Side-chain replacements in an antibody Fv against a Parcubacteria Fe-S cluster protein

A helical arginine, flanked by a tyrosine and a histidine, is the most distinctive residue of this site on an Fe-S cluster protein from the Parcubacteria group. The binder facing it is an antibody Fv. Every structure and binding outcome here comes from computation, and none has been measured.

Target sequence: MDLYQQNILDYYRHPRCNQKITEANYSAEVSNPLCGDRIEIYLQTSGDKIKQAVWQGEGCVLSLAAADMLAEYLQNKSLTAIDTIDKDWIIKTLGVNPSPSRLKCALLPLEALKKSLANN

Starting Fv: VH: QVQLQQSGPRLVRPSQTLSLTCAISGDSLSSSGVKSSWIRQSPSRGLEWLGRTYYDYPWRNEYAVSVKSRITVNPDTSRNQFTLQLNSVTPEDTALYYCARGGPESPPFDLAYWGQGTLVTVSS VL: QSALTQPASVSGSPGQSITISCTGTSSDPLDLLLLTWYQQHPDKAPKVLLYYVSKRPSGVSSRFSGSKSGNTASLTISGLQAEDQADYHCSSELSKTKYVFGGGTKLTVL

Modelled complex:
């Protein structure tokens, strides 16, 4: 098992940002009906700064690992940092080249993040 | 050394609730992140994972989609045991039921220790 | 519906090496990262032989080894012995709610 795969499993099994918060400035839930994955993203902000980013949900290894890596990256970042996060960012951060169906799972947290901003 | 001892009835009538208990010795049920799971085995379905419970700040439960509407896995920390409840059983729920528990390795893996098995027959 | 496919049976002679395959239905090799192999003798609970594809728990003989190529994992038993005659299962955690087993392989030692 290579280093990227070990890192994905670490985030999947030992997430740092998988928790609830009751007060979020931005939040959204998305799901993938094909695999049943569901991701909720919550951002608590102070001005333009993300004070806390957390997620909840159920899903496959890639979906949950990507959610946690994304949330961890966003801690204490400016909201404008979200503008640099796209499909290529997710793939590079995971360090793997997933199949098309797994790519949809891996992108679910990003979809939730984008939706959370559109809702506000 | 971790050991799992199962108990519960061998015969359950259709539409009733199947209830089994798994007692853990040699480890705490509430050890952080260690999964306590239920699996069943039948000739027609082979081995089938049903669900699990574990402590990761709150207690968490995760259930197989096929039984999610009928299953509950409950931890009992005072007795260091966990239970399976499977509601509204039919003859297709006839199986050899196992409990299992994760191992101490780093990184940990699930289903390292297995109970002895309980053959449950669902019949009128 | 089995997400992991195993041959129904394999056989070998004492002293030989044999390999049992476990193939996922997805072409994504990440579906097998949490792959575990079990040995099950008649009327006994399964016993873990390998986890994370190739890691061996304490007390499991080095005759058992595991590998993965693409979406196929392989269990290799070297120096086959009579007591190796058993059923062999693979499993994988595909998600928090999908923990799947292969159909099992009966190994006969001739």
């Amino acid at each position: 098992m290579d280093l990227y795969q070990q890192n994905i499993l670490d985030y999947y099994r030992h997430p740092r940002c998988n928790q609830k918060i009751t007060e979020a400035n931005y939040s959204a839930e998305v799901s993938n009906p094909l695999c049943g994955d569901r991701i909720e993203i919550y951002l608590q902000t102070s001005g333009d700064k993300i004070k806390q980013a957390v997620w909840q949900g159920e899903g496959c290894v890639l979906s949950l690992a990507a959610a946690d890596m994304l949330a961890e990256y966003l801690q204490n970042k400016s909201l404008t940092a979200i503008d640099t996060i796209d499909k290529d960012w997710i793939i590079k951060t995971l360090g793997v080249n997933p199949s098309p169906s797994r790519l949809k799972c891996a992108l679910l947290p990003l979809e939730a993040l984008k939706k959370s901003l559109a809702n506000n | 050394q971790v050991q799992l001892q199962q108990s519960g009835p061998r015969l359950v009538r259709p539409s009733q609730t199947l209830s089994l208990t798994c007692a853990i010795s040699g480890d705490s049920l509430s050890s952080s992140g260690v999964k306590s799971s239920w699996i069943r085995q039948s000739p027609s379905r082979g081995l089938e994972w049903l669900g699990r419970t574990y402590y990761d700040y709150p207690w968490r439960n995760e259930y197989a989609v096929s039984v999610k509407s009928r299953i509950t896995v409950n931890p009992d920390t005072s007795r260091n045991q966990f239970t399976l409840q499977l509601n509204s059983v039919t003859p297709e729920d006839t199986a050899l039921y196992y409990c299992a528990r994760g191992g101490p390795e780093s990184p940990p893996f699930d289903l390292a220790y297995w109970g002895q098995g309980t053959l449950v027959t669902v019949s009128s | 519906q089995s997400a992991l496919t195993q041959p129904a049976s394999v056989s070998g002679s004492p002293g030989q090496s044999i390999t049992i395959s476990c193939t996922g239905t997805s072409s994504d090799p990440l579906d097998l990262l949490l792959l575990t192999w079990y040995q099950q003798h008649p009327d006994k609970a399964p016993k873990v032989l390998l986890y994370y594809v190739s890691k061996r728990p304490s007390g499991v003989s080095s005759r058992f080894s595991g590998s993965k190529s693409g979406n196929t994992a392989s269990l290799t038993i070297s120096g086959l012995q009579a007591e190796d005659q058993a059923d062999y299962h693979c499993s994988s955690e595909l998600s928090k709610t999908k923990y799947v087993f292969g159909g099992g392989t009966k190994l006969t030692v001739l």

Binder residues carry H: for the heavy chain or L: for the light chain, and target residues have no prefix. Numbering is sequential along each chain.

In the starting model, that arginine, R13, forms salt bridges with H:D110 and L:E93. Its neighbour Y12 meets L:L34, L:E93 and L:K96. Leucines of CDR-L1 cover a largely nonpolar patch including M1, L9 and L62, while L:D31 pairs with a second arginine, R102. Each trial makes one replacement in the baseline, meaning the best design so far.

Predicted affinity after L:K96G stands about level with that of the baseline. The lysine, in CDR-L3, lies against Y12 and L64 and hydrogen-bonds to Y12 through its backbone. Glycine keeps none of this and only grazes C35. The pose also shifts: H:D110 loses its salt bridge, while H:K35 leaves the like charge of R13 and pairs with E58. These gains and losses may cancel, so the tie need not mean that the position is unimportant. The baseline keeps lysine.

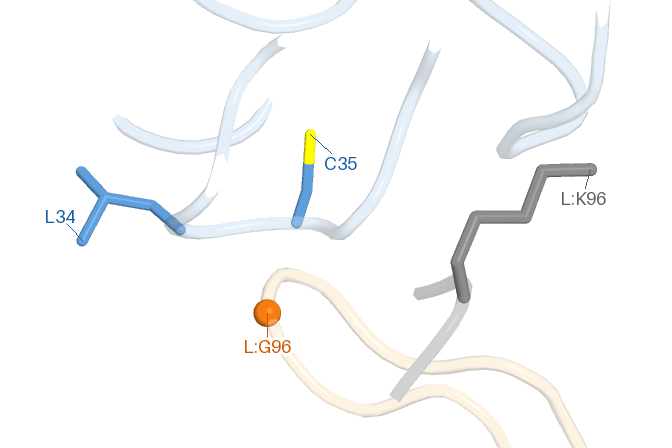
L:K96G near target L34 and C35, with the old binder laid onto the new pose, the old side chain in gray, the new residue in orange and target residues in blue. In every panel, a dashed line is a polar contact in that particular model; the text goes by what most predictions agree on, which may be fewer bonds.

Under L:T97V, the interface is predicted to become weaker. This CDR-L3 threonine only brushes E58, and with valine the Fv cannot be placed reliably. Valine is similar in shape but has a methyl where threonine has a hydroxyl, so polarity may matter here, although so faint a contact does not explain the loss. Threonine stays.

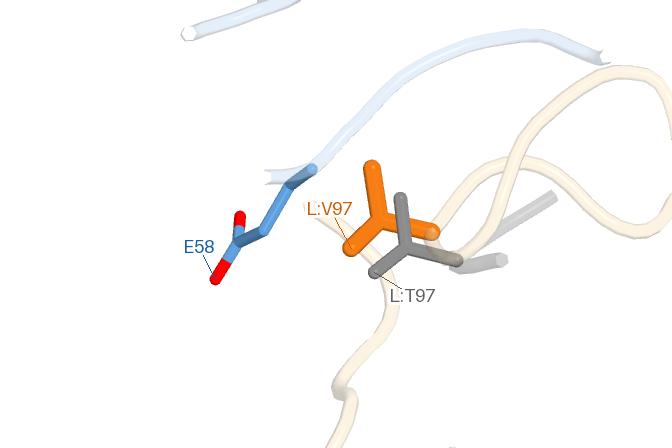
L:T97V, shown with target E58.

Honestly, the L:K96V mutant looks like an improvement in the model. Valine keeps the backbone hydrogen bond to Y12 and the packing against Y12 and L64, then adds contact with E58 and a backbone-to-backbone hydrogen bond with G59. Elsewhere, H:R60 bonds to the backbone of N18, H:K68 forms a salt bridge with E58, and L:T97 settles against E58. A short, branched side chain may let the loop sit closer to this stretch of the target. The variant becomes the baseline.

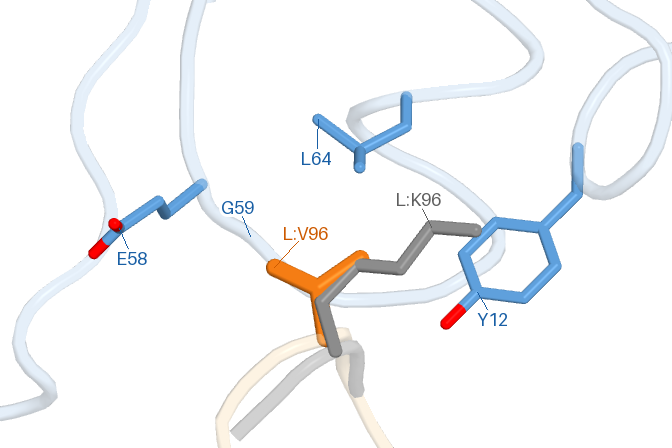
L:K96V among target Y12, E58, G59 and L64.

L:D31I, compared with the baseline, is predicted to reduce affinity sharply. The aspartate in CDR-L1 forms a salt bridge with R102, and the isoleucine variant has no dependable binding pose. The likely reason is that a hydrocarbon side chain offers the arginine neither an opposite charge nor a hydrogen-bond acceptor. Aspartate is retained.

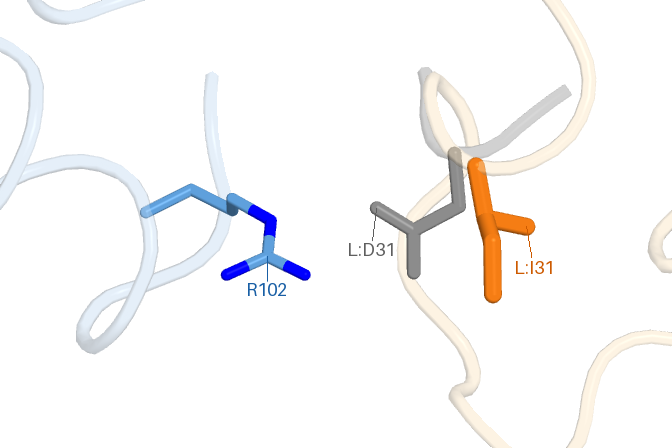
L:D31I, shown with target R102.

Computed affinity after L:V96R stands above that of the baseline. Like valine, arginine rests against Y12 and L64 and keeps the backbone bond to Y12, but it also reaches N18 with a hydrogen bond. The backbone bond to G59 goes, along with the H:K68 salt bridge to E58 and the packing of L:L34 on Y12 and L:S95 on G59. Arginine plausibly outweighs these losses by doing two jobs, packing with its long stem and bonding with its tip. Charge alone is an unlikely explanation, since lysine ranks below valine here. Arginine is carried forward.

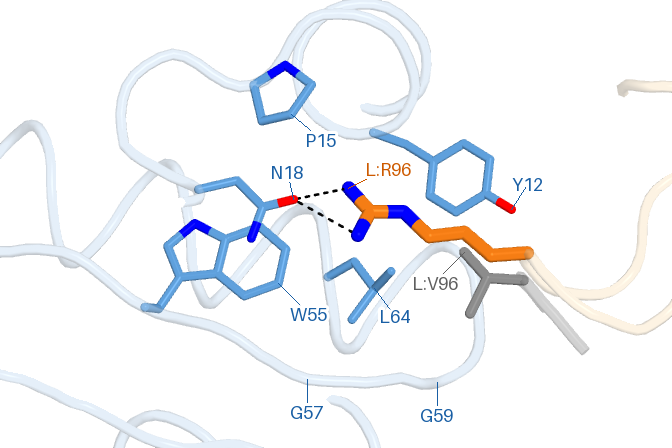
L:V96R with surrounding target residues, including Y12, N18, G59 and L64.

Under H:D110K, the modelled interface becomes much weaker. This CDR-H3 aspartate pairs with R13, and with lysine in its place the model finds no convincing way to dock the Fv. Reversing the charge removes a salt bridge and probably adds repulsion from the arginine. The baseline is unchanged.

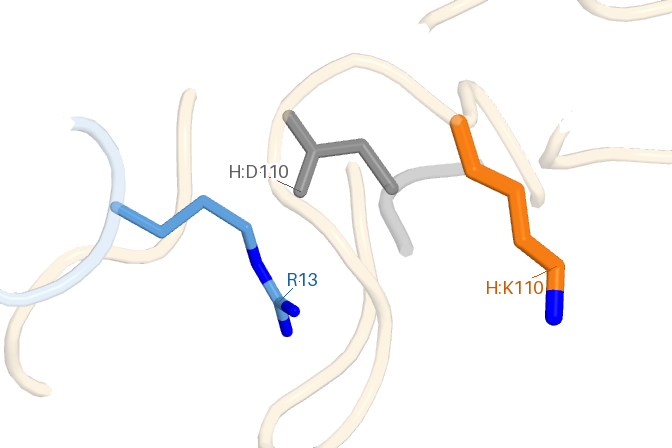
H:D110K, shown with target R13.

The H:D56Y mutant looks like a step forward in predicted binding. The aspartate, in CDR-H2, scarcely reaches P15. Tyrosine lies against both H14 and P15 and hydrogen-bonds to their backbone. Aromatic rings generally pack well against proline and histidine, and the larger side chain seems to span a gap that aspartate leaves open. This replacement joins the baseline.

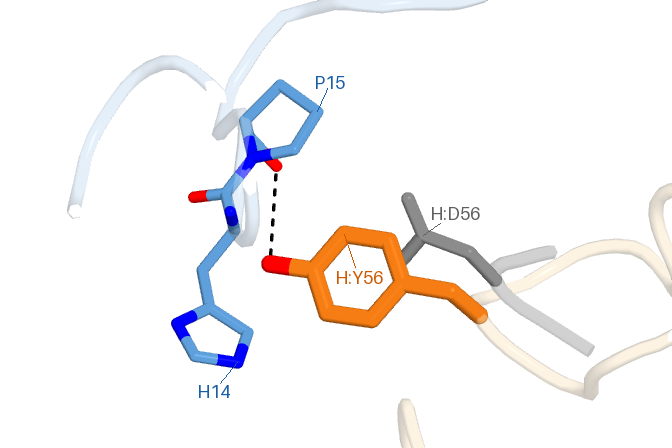
H:D56Y beside target H14 and P15.

H:D110S is predicted to lower affinity relative to the baseline. The salt bridge to R13 gives way to a marginal contact from serine, and a hydrogen bond gained between L:Y52 and R13 apparently does not make up for it. The loss is milder than with lysine, which suggests that removing the negative charge carries one cost and introducing a long, positive side chain adds another. Aspartate stays.

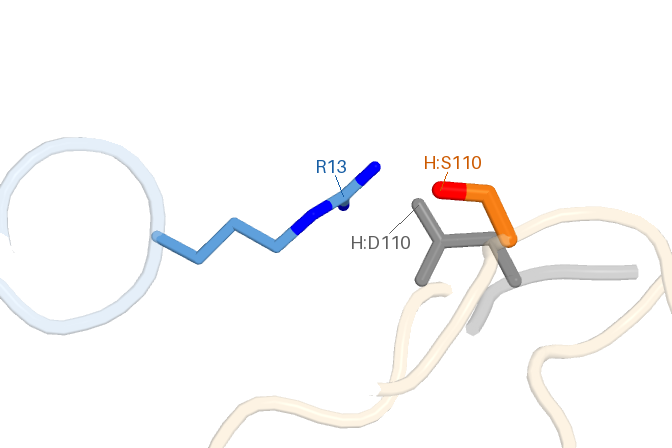
H:D110S beside target R13.

Expected affinity after L:L30D falls below that of the baseline. In the current model this CDR-L1 leucine sits against Q5 and L62, whereas aspartate leaves both and lies against R102. Nearby, L:D28 trades its hydrogen bond to the S99 backbone for one to S101 and a salt bridge with R102, and L:Y52 gains contact with L9. Even so, the lost nonpolar packing on L62 seems to matter more. A nearby arginine is not enough reason to add an acid, and leucine is kept.

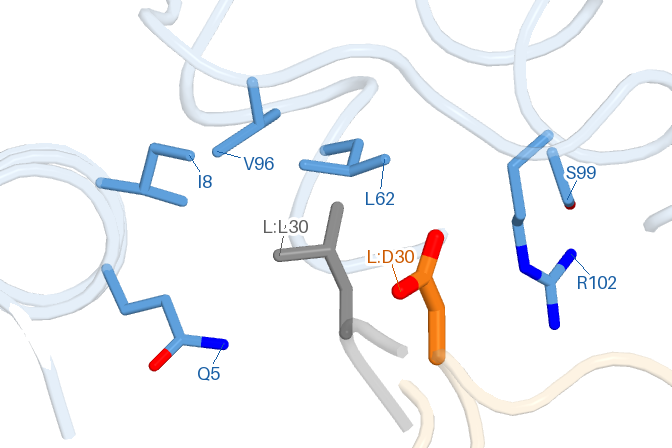
L:L30D with target Q5, I8, L62, V96, S99 and R102.

Under L:E93M, the interface is expected to become far weaker. The CDR-L3 glutamate packs against Y12, hydrogen-bonds to it and forms a salt bridge with R13. The methionine variant yields no trustworthy pose. Methionine has comparable reach but no carboxylate, so the polar interactions are probably what this position needs. Glutamate remains.

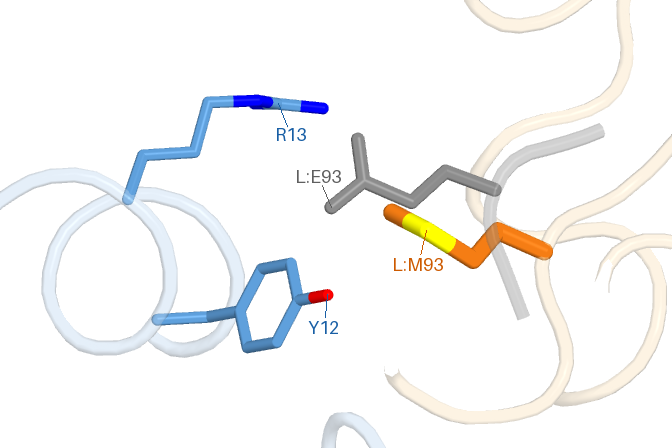
L:E93M, shown with target Y12 and R13.

Honestly, the H:F109V mutant looks like a wash in the prediction. This CDR-H3 phenylalanine only skims R13, and valine makes no consistent target contact. Around R13, packing from H:P108 and a hydrogen bond from L:Y52 appear, while the salt bridge from L:E93 disappears. The ring seems to add little directly, and the neighbouring changes may offset each other. The baseline keeps phenylalanine.

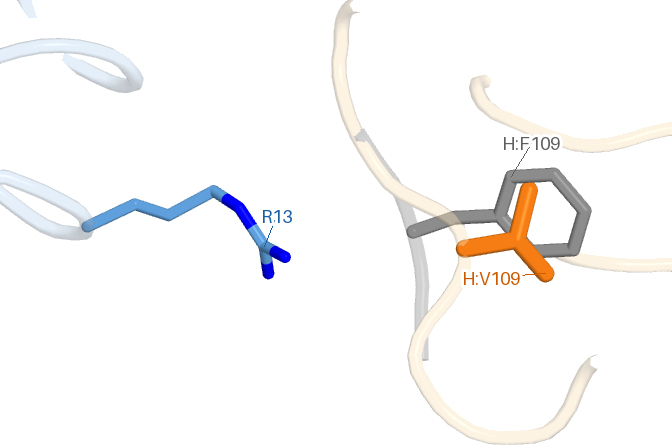
H:F109V, shown with target R13.

H:P108D, compared with the baseline, is predicted to enhance affinity. The CDR-H3 proline hydrogen-bonds to R13 through its backbone, while aspartate hardly contacts R13 at all. The backbone bond passes to H:P107 instead. Farther off, L:L34 regains its packing on Y12, and L:D28 exchanges its bond to the S99 backbone for a salt bridge with R102. Removing proline may let the loop settle differently, and extra negative charge may suit the surroundings of R13, but the aspartate's own contacts do not explain the gain. The replacement is carried forward.

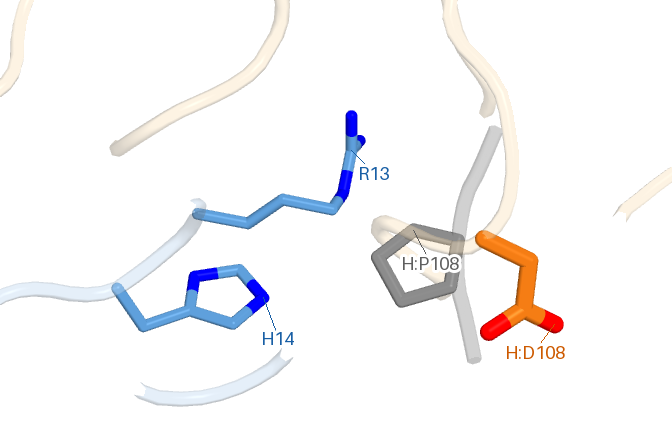
H:P108D near target R13 and H14.

Modelled affinity after H:P58Y is roughly level with that of the baseline. This CDR-H2 proline has no lasting contact with the target. Tyrosine reaches K20, and the adjacent H:Y57 comes to rest against Q19. These contacts may be too peripheral to count for much, so proline stays.

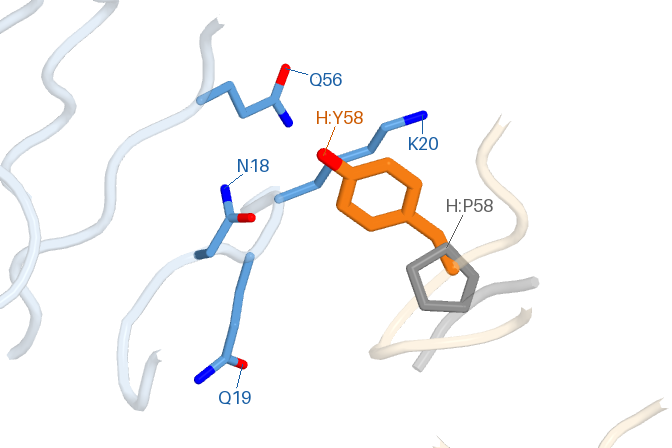
H:P58Y with target N18, Q19, K20 and Q56.

Under H:R60L, the predicted interface becomes much weaker. The CDR-H2 arginine hydrogen-bonds to both the backbone and the side chain of N18, whereas leucine holds no stable contact with the target. Leucine is shorter and its side chain cannot donate hydrogen bonds, which probably leaves the heavy chain without its grip on N18. Arginine is retained.

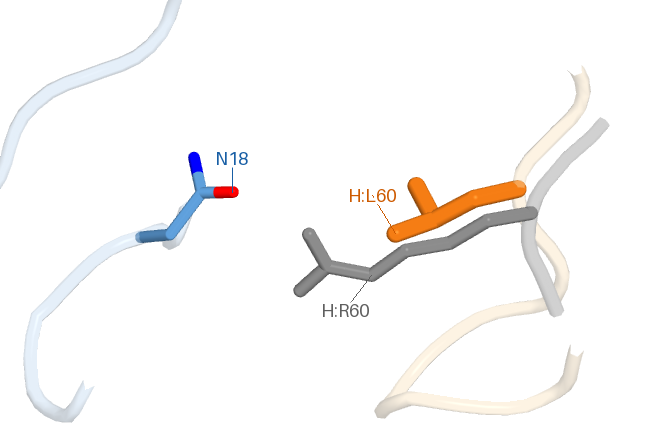
H:R60L, shown with target N18.

The best design of the series combines L:K96R, H:D56Y and H:P108D, and its predicted binding is far better than that of the starting Fv, with a confidently modelled interface.

Final Fv: VH: QVQLQQSGPRLVRPSQTLSLTCAISGDSLSSSGVKSSWIRQSPSRGLEWLGRTYYYYPWRNEYAVSVKSRITVNPDTSRNQFTLQLNSVTPEDTALYYCARGGPESPDFDLAYWGQGTLVTVSS VL: QSALTQPASVSGSPGQSITISCTGTSSDPLDLLLLTWYQQHPDKAPKVLLYYVSKRPSGVSSRFSGSKSGNTASLTISGLQAEDQADYHCSSELSRTKYVFGGGTKLTVL

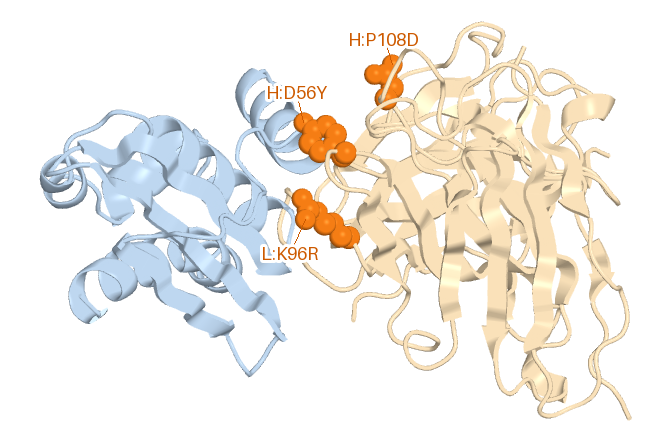
The whole final complex, with the target in pale blue, the binder in pale orange and the side chains of L:K96R, H:D56Y and H:P108D as orange spheres.

For this target, the predictions favor carboxylates facing the two arginines and the tyrosine: H:D110 at R13, L:D31 at R102 and L:E93 at Y12. In the final model L:E93 keeps its hydrogen bond to Y12 without a salt bridge to R13, so its value may go beyond charge pairing. Beside these polar anchors, the models favor a nonpolar side chain at L:30 against L62. L:L33 and L:L34 cover the patch around L9, although neither is varied here.

The target loop from H14 to N18 appears to reward long side chains that can hydrogen-bond. Tyrosine at H:56 covers H14 and P15, and arginines at H:60 and L:96 both engage N18, with the latter also packing against Y12 and L64. Aspartate is preferred to proline at H:108, possibly through an indirect effect on CDR-H3.

The predictions argue against neutralizing or reversing the acidic anchors, putting an acid at L:30, or trading H:R60 or L:T97 for a nonpolar residue. They show little difference from a smaller side chain at H:109 or added packing at H:58, so a new contact alone is no assurance of better predicted binding.